Interviewer: How does a nanobody hold a surface where greasy leucines and valines sit among serines and a histidine, with a charged arginine close by? The target is a PsbP C-terminal domain-containing protein from an Elusimicrobiota bacterium. Residues are counted straight along each chain.
Target: MNGNEQLEGTLYTNLAFKFSIRFPEGWKVKDGDGENVVKHAFGPTRGAMNVSIAHPDEERLRALGPDSLEEALNLLMESSVHSLVLQLAGEVVSQSLGVVNGMPAAYCQVNAVHLDHATGRTPMVFQQILCYKHGLIYMVTAAVRAEDMKFFDAAIKESFASFTVSD
Starting nanobody, the first incumbent: QVQLQESGGGLVQAGGSLRLSCAASGRTDLEHEMGWFRQAPGKEREFVAAIDLLLGLTNYADSVKGRFTISRDNAKNTVYLQMNSLKPEDTAVYYCAAGFVPGKTGEYDYWGQGTQVTVSS

Backbone model:
């Protein structure tokens, strides 16, 4: 772990991207291994959560002409949701705006099916929050089996609520 | 209001490479996504690759992952499909598309005329 990152239990701090998040207790925190993925946490039974960073095309965002941060968040979430739907062959359940630790944020839920040739089809629930700060897009994505939602819902909500981007 | 022009198709031997281009003109500043689809004789048109123009996120059909790469050149309003390790099964007419309908995957507002790709054994 380099000098820009700190991990204490499941509390992860990234000083370079100026964010922190507490992953669910007992989940194993690992380095990101995908495009733009900074950090992952893995729980039991296919539970996962990650933080990803993207750089938006600022000229295109300006051309679309949002009048407010909320309007910009809607545009950015539309792009993120569509990519998530394509990646997962999923279906959008909900999409909304809200607040995370005083930051305006967008939220979505996408349902999908994980296919594994050994175990078959597993219905999954994906939840994502998206924040725009420092010219960066922060995406926090959680995934659990649909049958485990009642079990993990609170821990995932607490983790999302812990997400902070410092000034 | 968007017009799409494909180029770069042709005949190539299996294992070879081709690069397709799609030049977009008109009111392209409002488009959310561009992508590639293909249709082989007797088959339904299928998704190949897409790039989100706002965040730069890319997506691929399973059949082409690791072999095809979608990219863009914003200065020229052009999207590319680099096709490597080509197989006879990749033989199809390739279509460029832009301006998707939110919530309706595979429904794009604008389509090009298509370019033939033929991969021989």
């Amino acid at each position: 772990m380099n000098g820009n990152e700190q991990l204490e239990g499941t509390l992860y701090t990234n000083l370079a991207f100026k964010f922190s998040i507490r992953f669910p207790e007992g989940w194993k925190v690992k380095d990101g291994d995908g495009e733009n993925v900074v950090k992952h946490a893995f729980g039991p039974t296919r539970g996962a959560m990650n933080v990803s960073i993207a750089h938006p095309d600022e000229e295109r965002l300006r051309a679309l002409g949002p009048d407010s941060l909320e309007e910009a968040l809607n545009l950015l979430m539309e792009s993120s949701v569509h990519s998530l739907v394509l990646q997962l062959a999923g279906e959008v359940v909900s999409q909304s705006l809200g607040v995370v630790n005083g930051m305006p944020a967008a939220y979505c839920q996408v349902n999908a099916v994980h296919l594994d040739h050994a175990t078959g089809r597993t219905p999954m629930v994906f939840q994502q929050i998206l924040c725009y700060k420092h010219g960066l897009i922060y995406m926090v994505t959680a995934a659990v089996r649909a049958e485990d939602m009642k079990f993990f819902d609170a821990a995932i909500k607490e983790s999302f609520a812990s997400f902070t981007v410092s000034d | 209001q968007v017009q799409l022009q494909e180029s770069g198709g042709g005949l190539v031997q299996a294992g070879g490479s081709l690069r397709l281009s799609c030049a977009a003109s008109g009111r392209t500043d409002l488009e959310h996504e561009m992508g590639w689809f293909r249709q082989a004789p007797g088959k339904e048109r299928e998704f190949v690759a897409a790039i989100d123009l706002l965040l730069g996120l890319t997506n691929y059909a399973d059949s082409v992952k690791g072999r095809f790469t979608i990219s863009r050149d914003n200065a020229k309003n052009t999207v590319y499909l680099q096709m490597n390790s080509l197989k006879p099964e990749d033989t199809a007419v390739y279509y460029c598309a832009a301006g998707f309908v939110p919530g309706k995957t595979g429904e794009y507002d604008y389509w090009g005329q298509g370019t033939q790709v033929t991969v021989s054994s």

Designer: The binder must satisfy the polar groups without giving up contact with the greasy ones. The target offers S79, H82 and S83 beside L75, L76, V85 and L86, all in helices, plus R60 and a loop from H55 to D57. The binder answers mainly with its three variable loops, CDR1 to CDR3. Everything here, structures and outcomes alike, is computed by a prediction model; no experiment has checked it.

Interviewer: Take D52->N, in CDR2. What does the aspartate do?

Designer: D52 hydrogen-bonds to the target's S79. The asparagine mutant is predicted to boost binding, and it becomes the incumbent. N52's side chain now bonds to the backbone of S79 as well as to the side chains of S79 and S83. A likely reason is that a neutral amide can both donate and accept hydrogen bonds, whereas an acid can only accept. Elsewhere, N59 loses its hydrogen bond to S83 while E33 gains one.

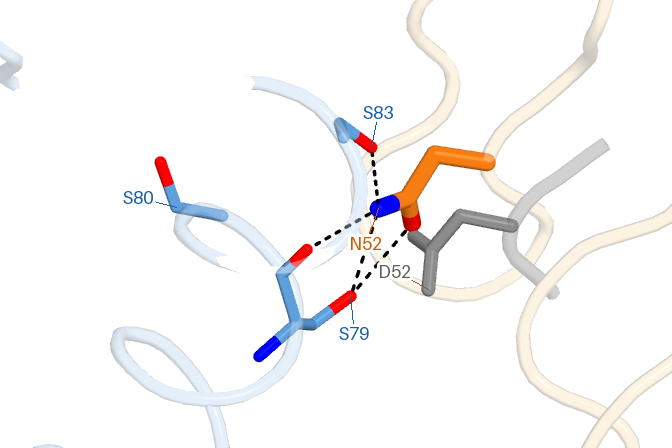
D52->N in close-up, with the old side chain gray, the new one orange and the target's S79, S80 and S83 blue. Here and below, any dashes link polar atoms that lie close in one sampled model; a bond that most other predictions lack is treated as absent in the text.

Interviewer: Next is L57->Q, also in CDR2.

Designer: L57 packs against the target's N36, A54 and M139. With glutamine, computed binding stays level, so the incumbent stands. Q57 keeps only the M139 contact. The model seems to tolerate a polar side chain here, though the contacts don't show what offsets the lost packing.

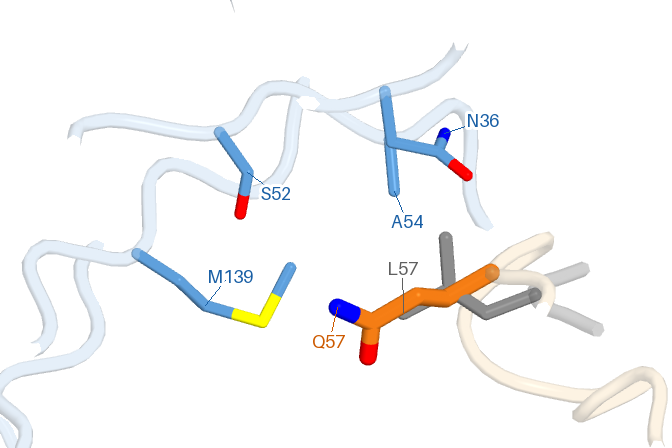
L57->Q beside the target's N36, S52, A54 and M139.

Interviewer: And P102->L, in CDR3?

Designer: P102 only grazes the target's L64, L75 and E78. The mutant is about as likely to bind as the incumbent, by the model, and is not carried forward. L102 does pack against L75, greasy against greasy, but that added contact brings no predicted gain.

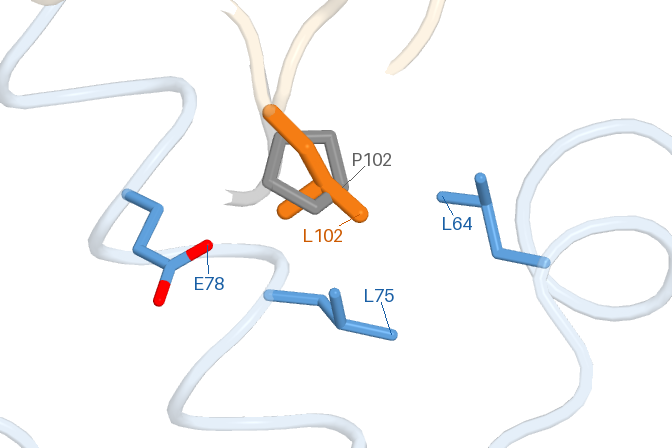
P102->L beside the target's L64, L75 and E78.

Interviewer: G56->W puts a large aromatic ring in CDR2. What is there now?

Designer: G56 has no side chain and lies lightly against the target's H55. The tryptophan mutant is far inferior by the score, so the incumbent stays. The model finds no dependable way to dock it, which leaves no new contacts to interpret. The sheer size of the new side chain is a plausible culprit.

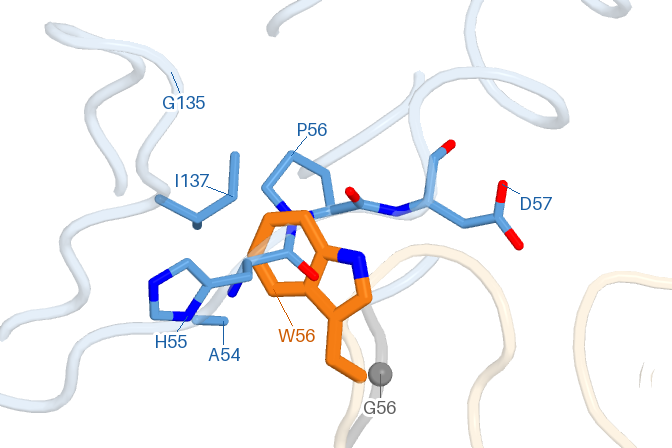
G56->W, laid onto the earlier design's pose, near the target's A54, H55, P56, D57, G135 and I137.

Interviewer: Now four mutations together: D29->N in CDR1, with L54->W, L55->V and N59->K in CDR2.

Designer: D29 sits near the target's R60. L54 pairs backbone to backbone with D57 and packs on R60, L61 and L76. L55 packs on L76, S79, S80 and I137, and N59 lies against Q87. Computed binding goes down sharply, and the incumbent is kept. The mutant has no trustworthy docked arrangement, so the blame can't be divided among the four.

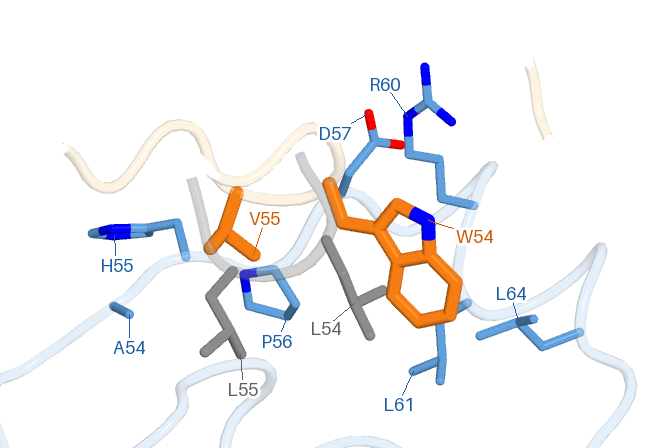
L54->W and L55->V, laid onto the earlier design's pose, near the target's A54, H55, P56, D57, R60, L61 and L64.

Interviewer: Another set: L30->I in CDR1, L55->Y and L57->T in CDR2, and K104->N in CDR3.

Designer: L30 has no lasting contact with the target, and K104 just reaches H82. L55 packs on L76, S79, S80 and I137; L57 packs on N36, A54 and M139. This mutant is much less likely to bind, by the model, and is dropped. Again the prediction settles on no reliable interface, and nothing separates the four effects.

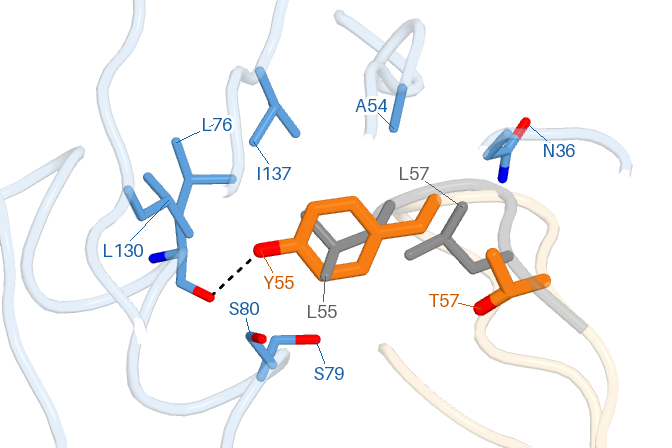
L55->Y and L57->T near the target's N36, A54, L76, S79, S80, L130 and I137.

Interviewer: Y108->W swaps one aromatic for another in CDR3.

Designer: Y108 packs on the target's L86. The score barely separates the mutant from the incumbent, which remains in place. W108 covers H82 as well as L86, as a larger ring can, and T28's backbone gains a hydrogen bond to R60. Why these additions don't register as stronger predicted binding is unclear.

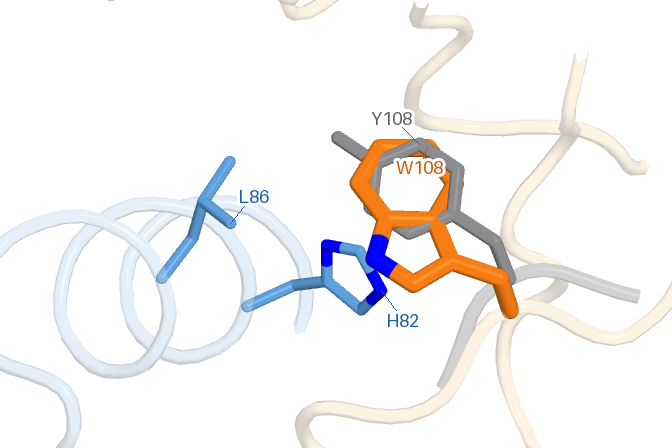
Y108->W beside the target's H82 and L86.

Interviewer: T105->A trims a CDR3 side chain. What is lost?

Designer: Little direct contact, since T105 only brushes the target's H82. The alanine mutant is superior by the score and becomes the incumbent. A105 packs on V81 and V85, and losing the polar hydroxyl probably suits those greasy neighbors. F100 also reaches E78 and N59 bonds to Q87, although L57 gives up its packing on N36, A54 and M139.

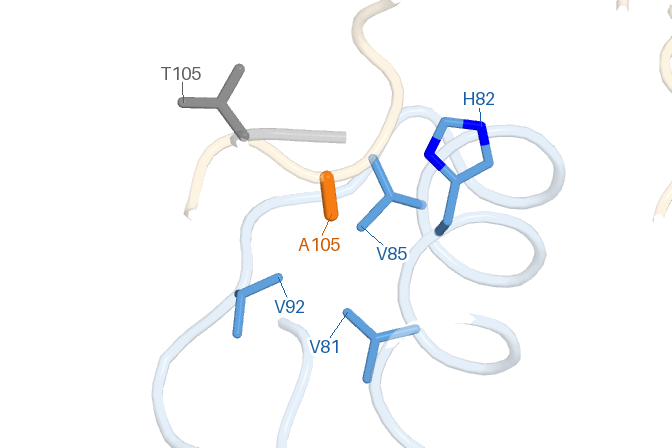
T105->A beside the target's V81, H82, V85 and V92.

Interviewer: Back to position 56, with G56->N.

Designer: In this incumbent, G56 lies close to the target's E35 and N36 without a firm contact. Computed binding goes up, and the asparagine is carried forward. N56's side chain hydrogen-bonds to the backbone of H55, so a modest polar group probably finds a partner that glycine cannot use. L57 regains its packing on N36 and A54, while the hydrogen bonds from N59 to Q87 and from Y108 to H82 disappear.

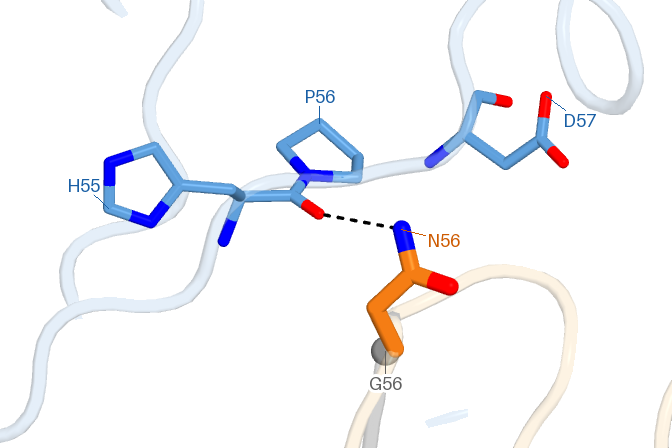
G56->N beside the target's H55, P56 and D57.

Interviewer: Four CDR2 mutations at once: N52->Y, L54->F, L55->D and N59->Q.

Designer: N52 holds S79 and S83 on the target through hydrogen bonds. L54 pairs with D57's backbone and packs on R60, L61 and L76. L55 packs on S79 and S80, and N59 lies near S83 and Q87. The combination is predicted to diminish binding severely, so the incumbent is unchanged. No believable docked form emerges, and the mutant can't say which substitution matters most.

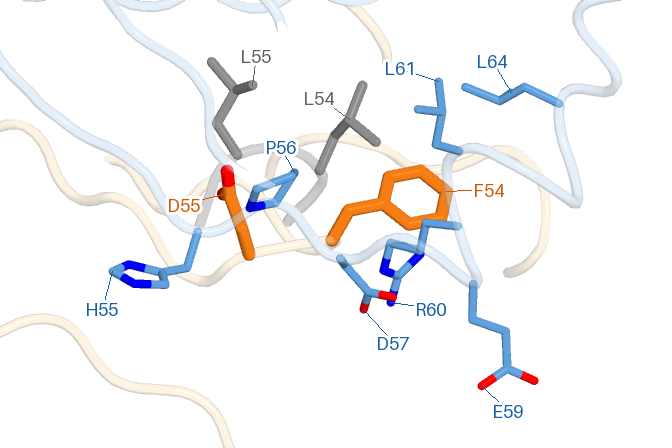
L54->F and L55->D, laid onto the earlier design's pose, near the target's H55, P56, D57, E59, R60, L61 and L64.

Interviewer: Then N52->I and L53->F in CDR2, with G106->I and E107->S in CDR3.

Designer: N52 makes those same hydrogen bonds to S79 and S83, L53 packs on the target's R60, G106's backbone bonds to H82, and E107 is merely near H82. The mutant is inferior by the score and is set aside. I52 still packs on both serines but cannot hydrogen-bond through its side chain. F53 stays on R60, I106 packs on H82 without the backbone bond, and S107 touches nothing steadily. Lost polar contacts may contribute, but the four mutations can't be separated.

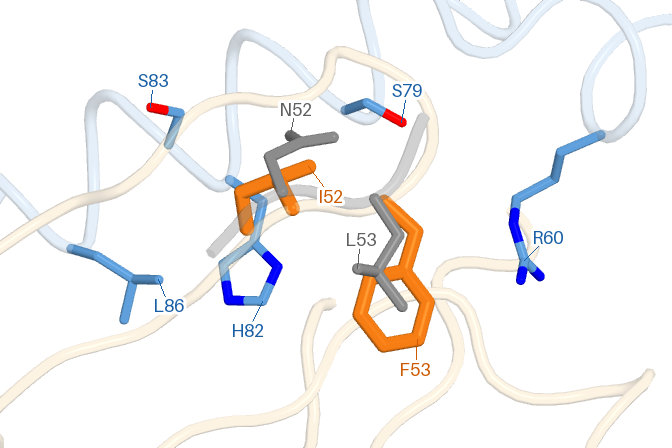
N52->I and L53->F near the target's R60, S79, H82, S83 and L86.

Interviewer: What about F100->L, in CDR3?

Designer: F100 packs on the target's E78 and H82. Computed binding hardly moves, and the incumbent stays. L100 makes no lasting contact, and G106's backbone loses its bond to H82. Meanwhile E33 gains a hydrogen bond to S83 and N59 packs on Q87, which may compensate.

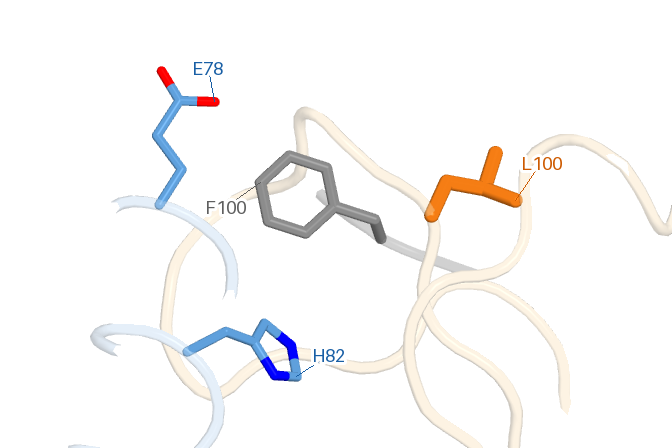
F100->L beside the target's E78 and H82.

Interviewer: T58->R brings a positive charge to CDR2.

Designer: T58 hydrogen-bonds to the target's E35. The arginine mutant is neither more nor less likely to bind, by the model, so threonine remains. R58 forms a salt bridge with E35, as opposite charges should, but the contacts don't explain why it earns no predicted advantage.

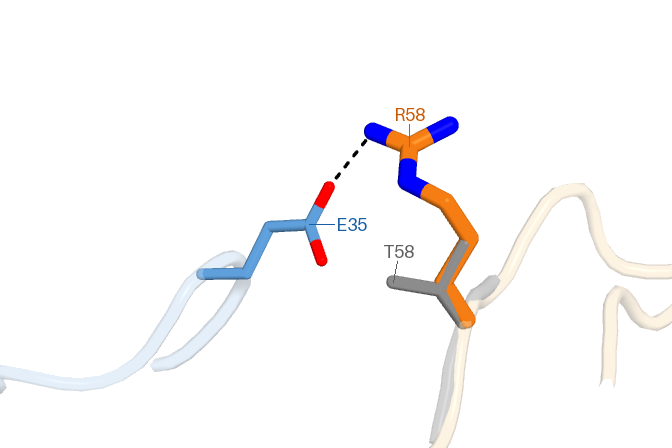
T58->R beside the target's E35.

Interviewer: L55->F, alone this time?

Designer: L55 packs on the target's S79 and S80. Phenylalanine is predicted to diminish binding, and leucine stays. Yet F55 touches far more: A54, L76, S79, S80, L130, I137 and M139. The contact list doesn't explain the decline; it does show that wider contact need not mean better predicted binding.

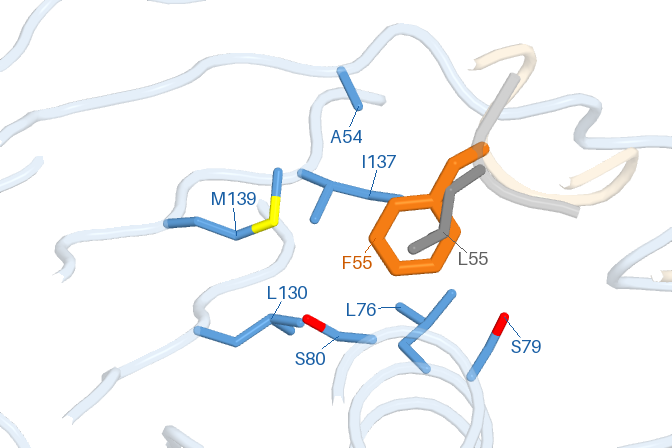
L55->F near the target's A54, L76, S79, S80, L130, I137 and M139.

Interviewer: And L57->P?

Designer: L57 packs on the target's N36 and A54. Computed binding goes down heavily, and the incumbent holds. P57 is left just skimming N36, even as H32 and E33 gain contacts with S79 and S83. Lost packing alone is a weak explanation, since Q57 lost those same contacts at no predicted cost. Proline's rigidity may be what the loop tolerates poorly.

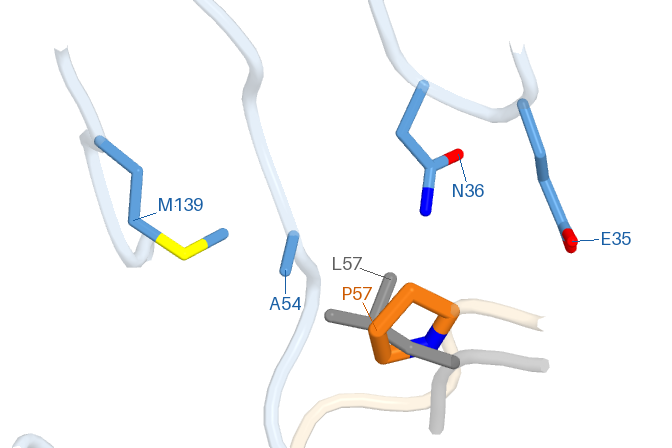
L57->P beside the target's E35, N36, A54 and M139.

Interviewer: Y108->F removes just a hydroxyl.

Designer: Y108 packs on the target's H82 and L86. The mutant is more likely to bind, by the model, and becomes the incumbent. F108 keeps both contacts, and a less polar ring may suit L86 better. E33 now bonds to and packs on S83, and E107's backbone bonds to H82.

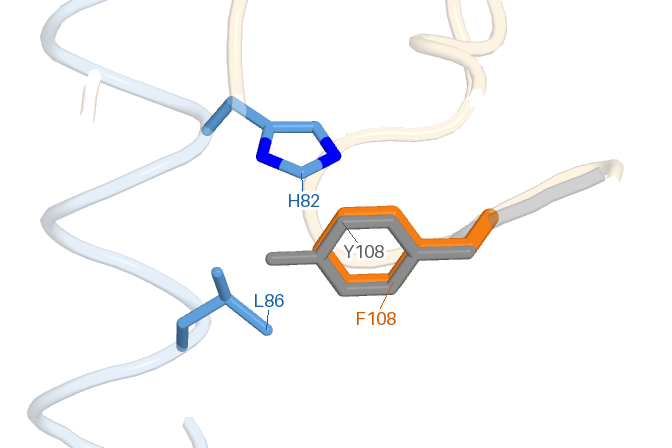
Y108->F beside the target's H82 and L86.

Interviewer: Consider D29->L and E31->I in CDR1, L54->I in CDR2 and G103->S in CDR3, together.

Designer: D29 and E31 each bond to the target's R60 through their backbones. L54 pairs with D57's backbone and packs on R60, L61, L64 and L76, while G103 sits near E78. The set is predicted to boost binding and is carried forward. L29 packs on E59, and I31 keeps its backbone bond. I54 keeps the D57 pairing but packs only on R60, and S103 lies near H82. L30 now reaches A63, V101 reaches L75, and N59 bonds to S83's backbone. The contacts don't settle which mutation helps.

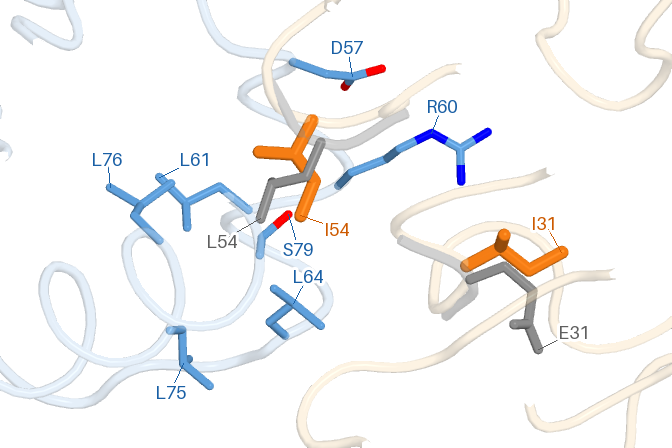
L54->I and E31->I near the target's D57, R60, L61, L64, L75, L76 and S79.

Interviewer: Where does that leave the design?

Designer: This last incumbent is the overall best, and is predicted to bind far better than the start. It carries D29->L, E31->I, D52->N, L54->I, G56->N, G103->S, T105->A and Y108->F.
Final nanobody: QVQLQESGGGLVQAGGSLRLSCAASGRTLLIHEMGWFRQAPGKEREFVAAINLILNLTNYADSVKGRFTISRDNAKNTVYLQMNSLKPEDTAVYYCAAGFVPSKAGEFDYWGQGTQVTVSS

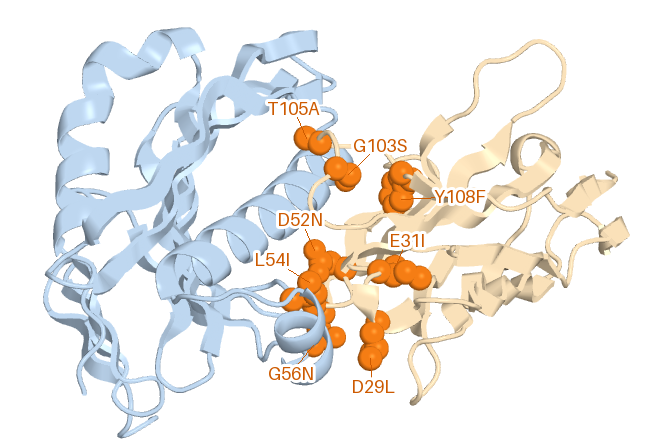
The whole final complex, with the target pale blue, the binder pale orange and the side chains that differ from the start as orange spheres.

Interviewer: So what does this target want from a binder?

Designer: The predictions favor a side chain at 52 that hydrogen-bonds to S79 and S83. Asparagine beats aspartate there; tyrosine and isoleucine appear only in losing groups, so the case against them is suggestive. At 56, a modest polar side chain that reaches H55's backbone is favored, and tryptophan is best avoided.

In CDR3, a small nonpolar residue at 105 suits V81 and V85, and an aromatic at 108 suits H82 and L86, with phenylalanine ahead of tyrosine and tryptophan no better than tyrosine. Positions 100 and 102 look forgiving in the single changes tried.

Leucine at 55 is the safest choice: phenylalanine does worse alone, while valine, tyrosine and aspartate fail only in company. Position 57 accepts leucine or glutamine but not proline. At 58, threonine and arginine both serve opposite E35. At 54, leucine and isoleucine both appear in good designs, whereas tryptophan and phenylalanine occur only in failed groups. Greasy residues at 29 and 31 are compatible with strong predicted binding, but their own share is unknown.

Above all, the predictions favor matched polar contacts and compact greasy ones over sheer bulk.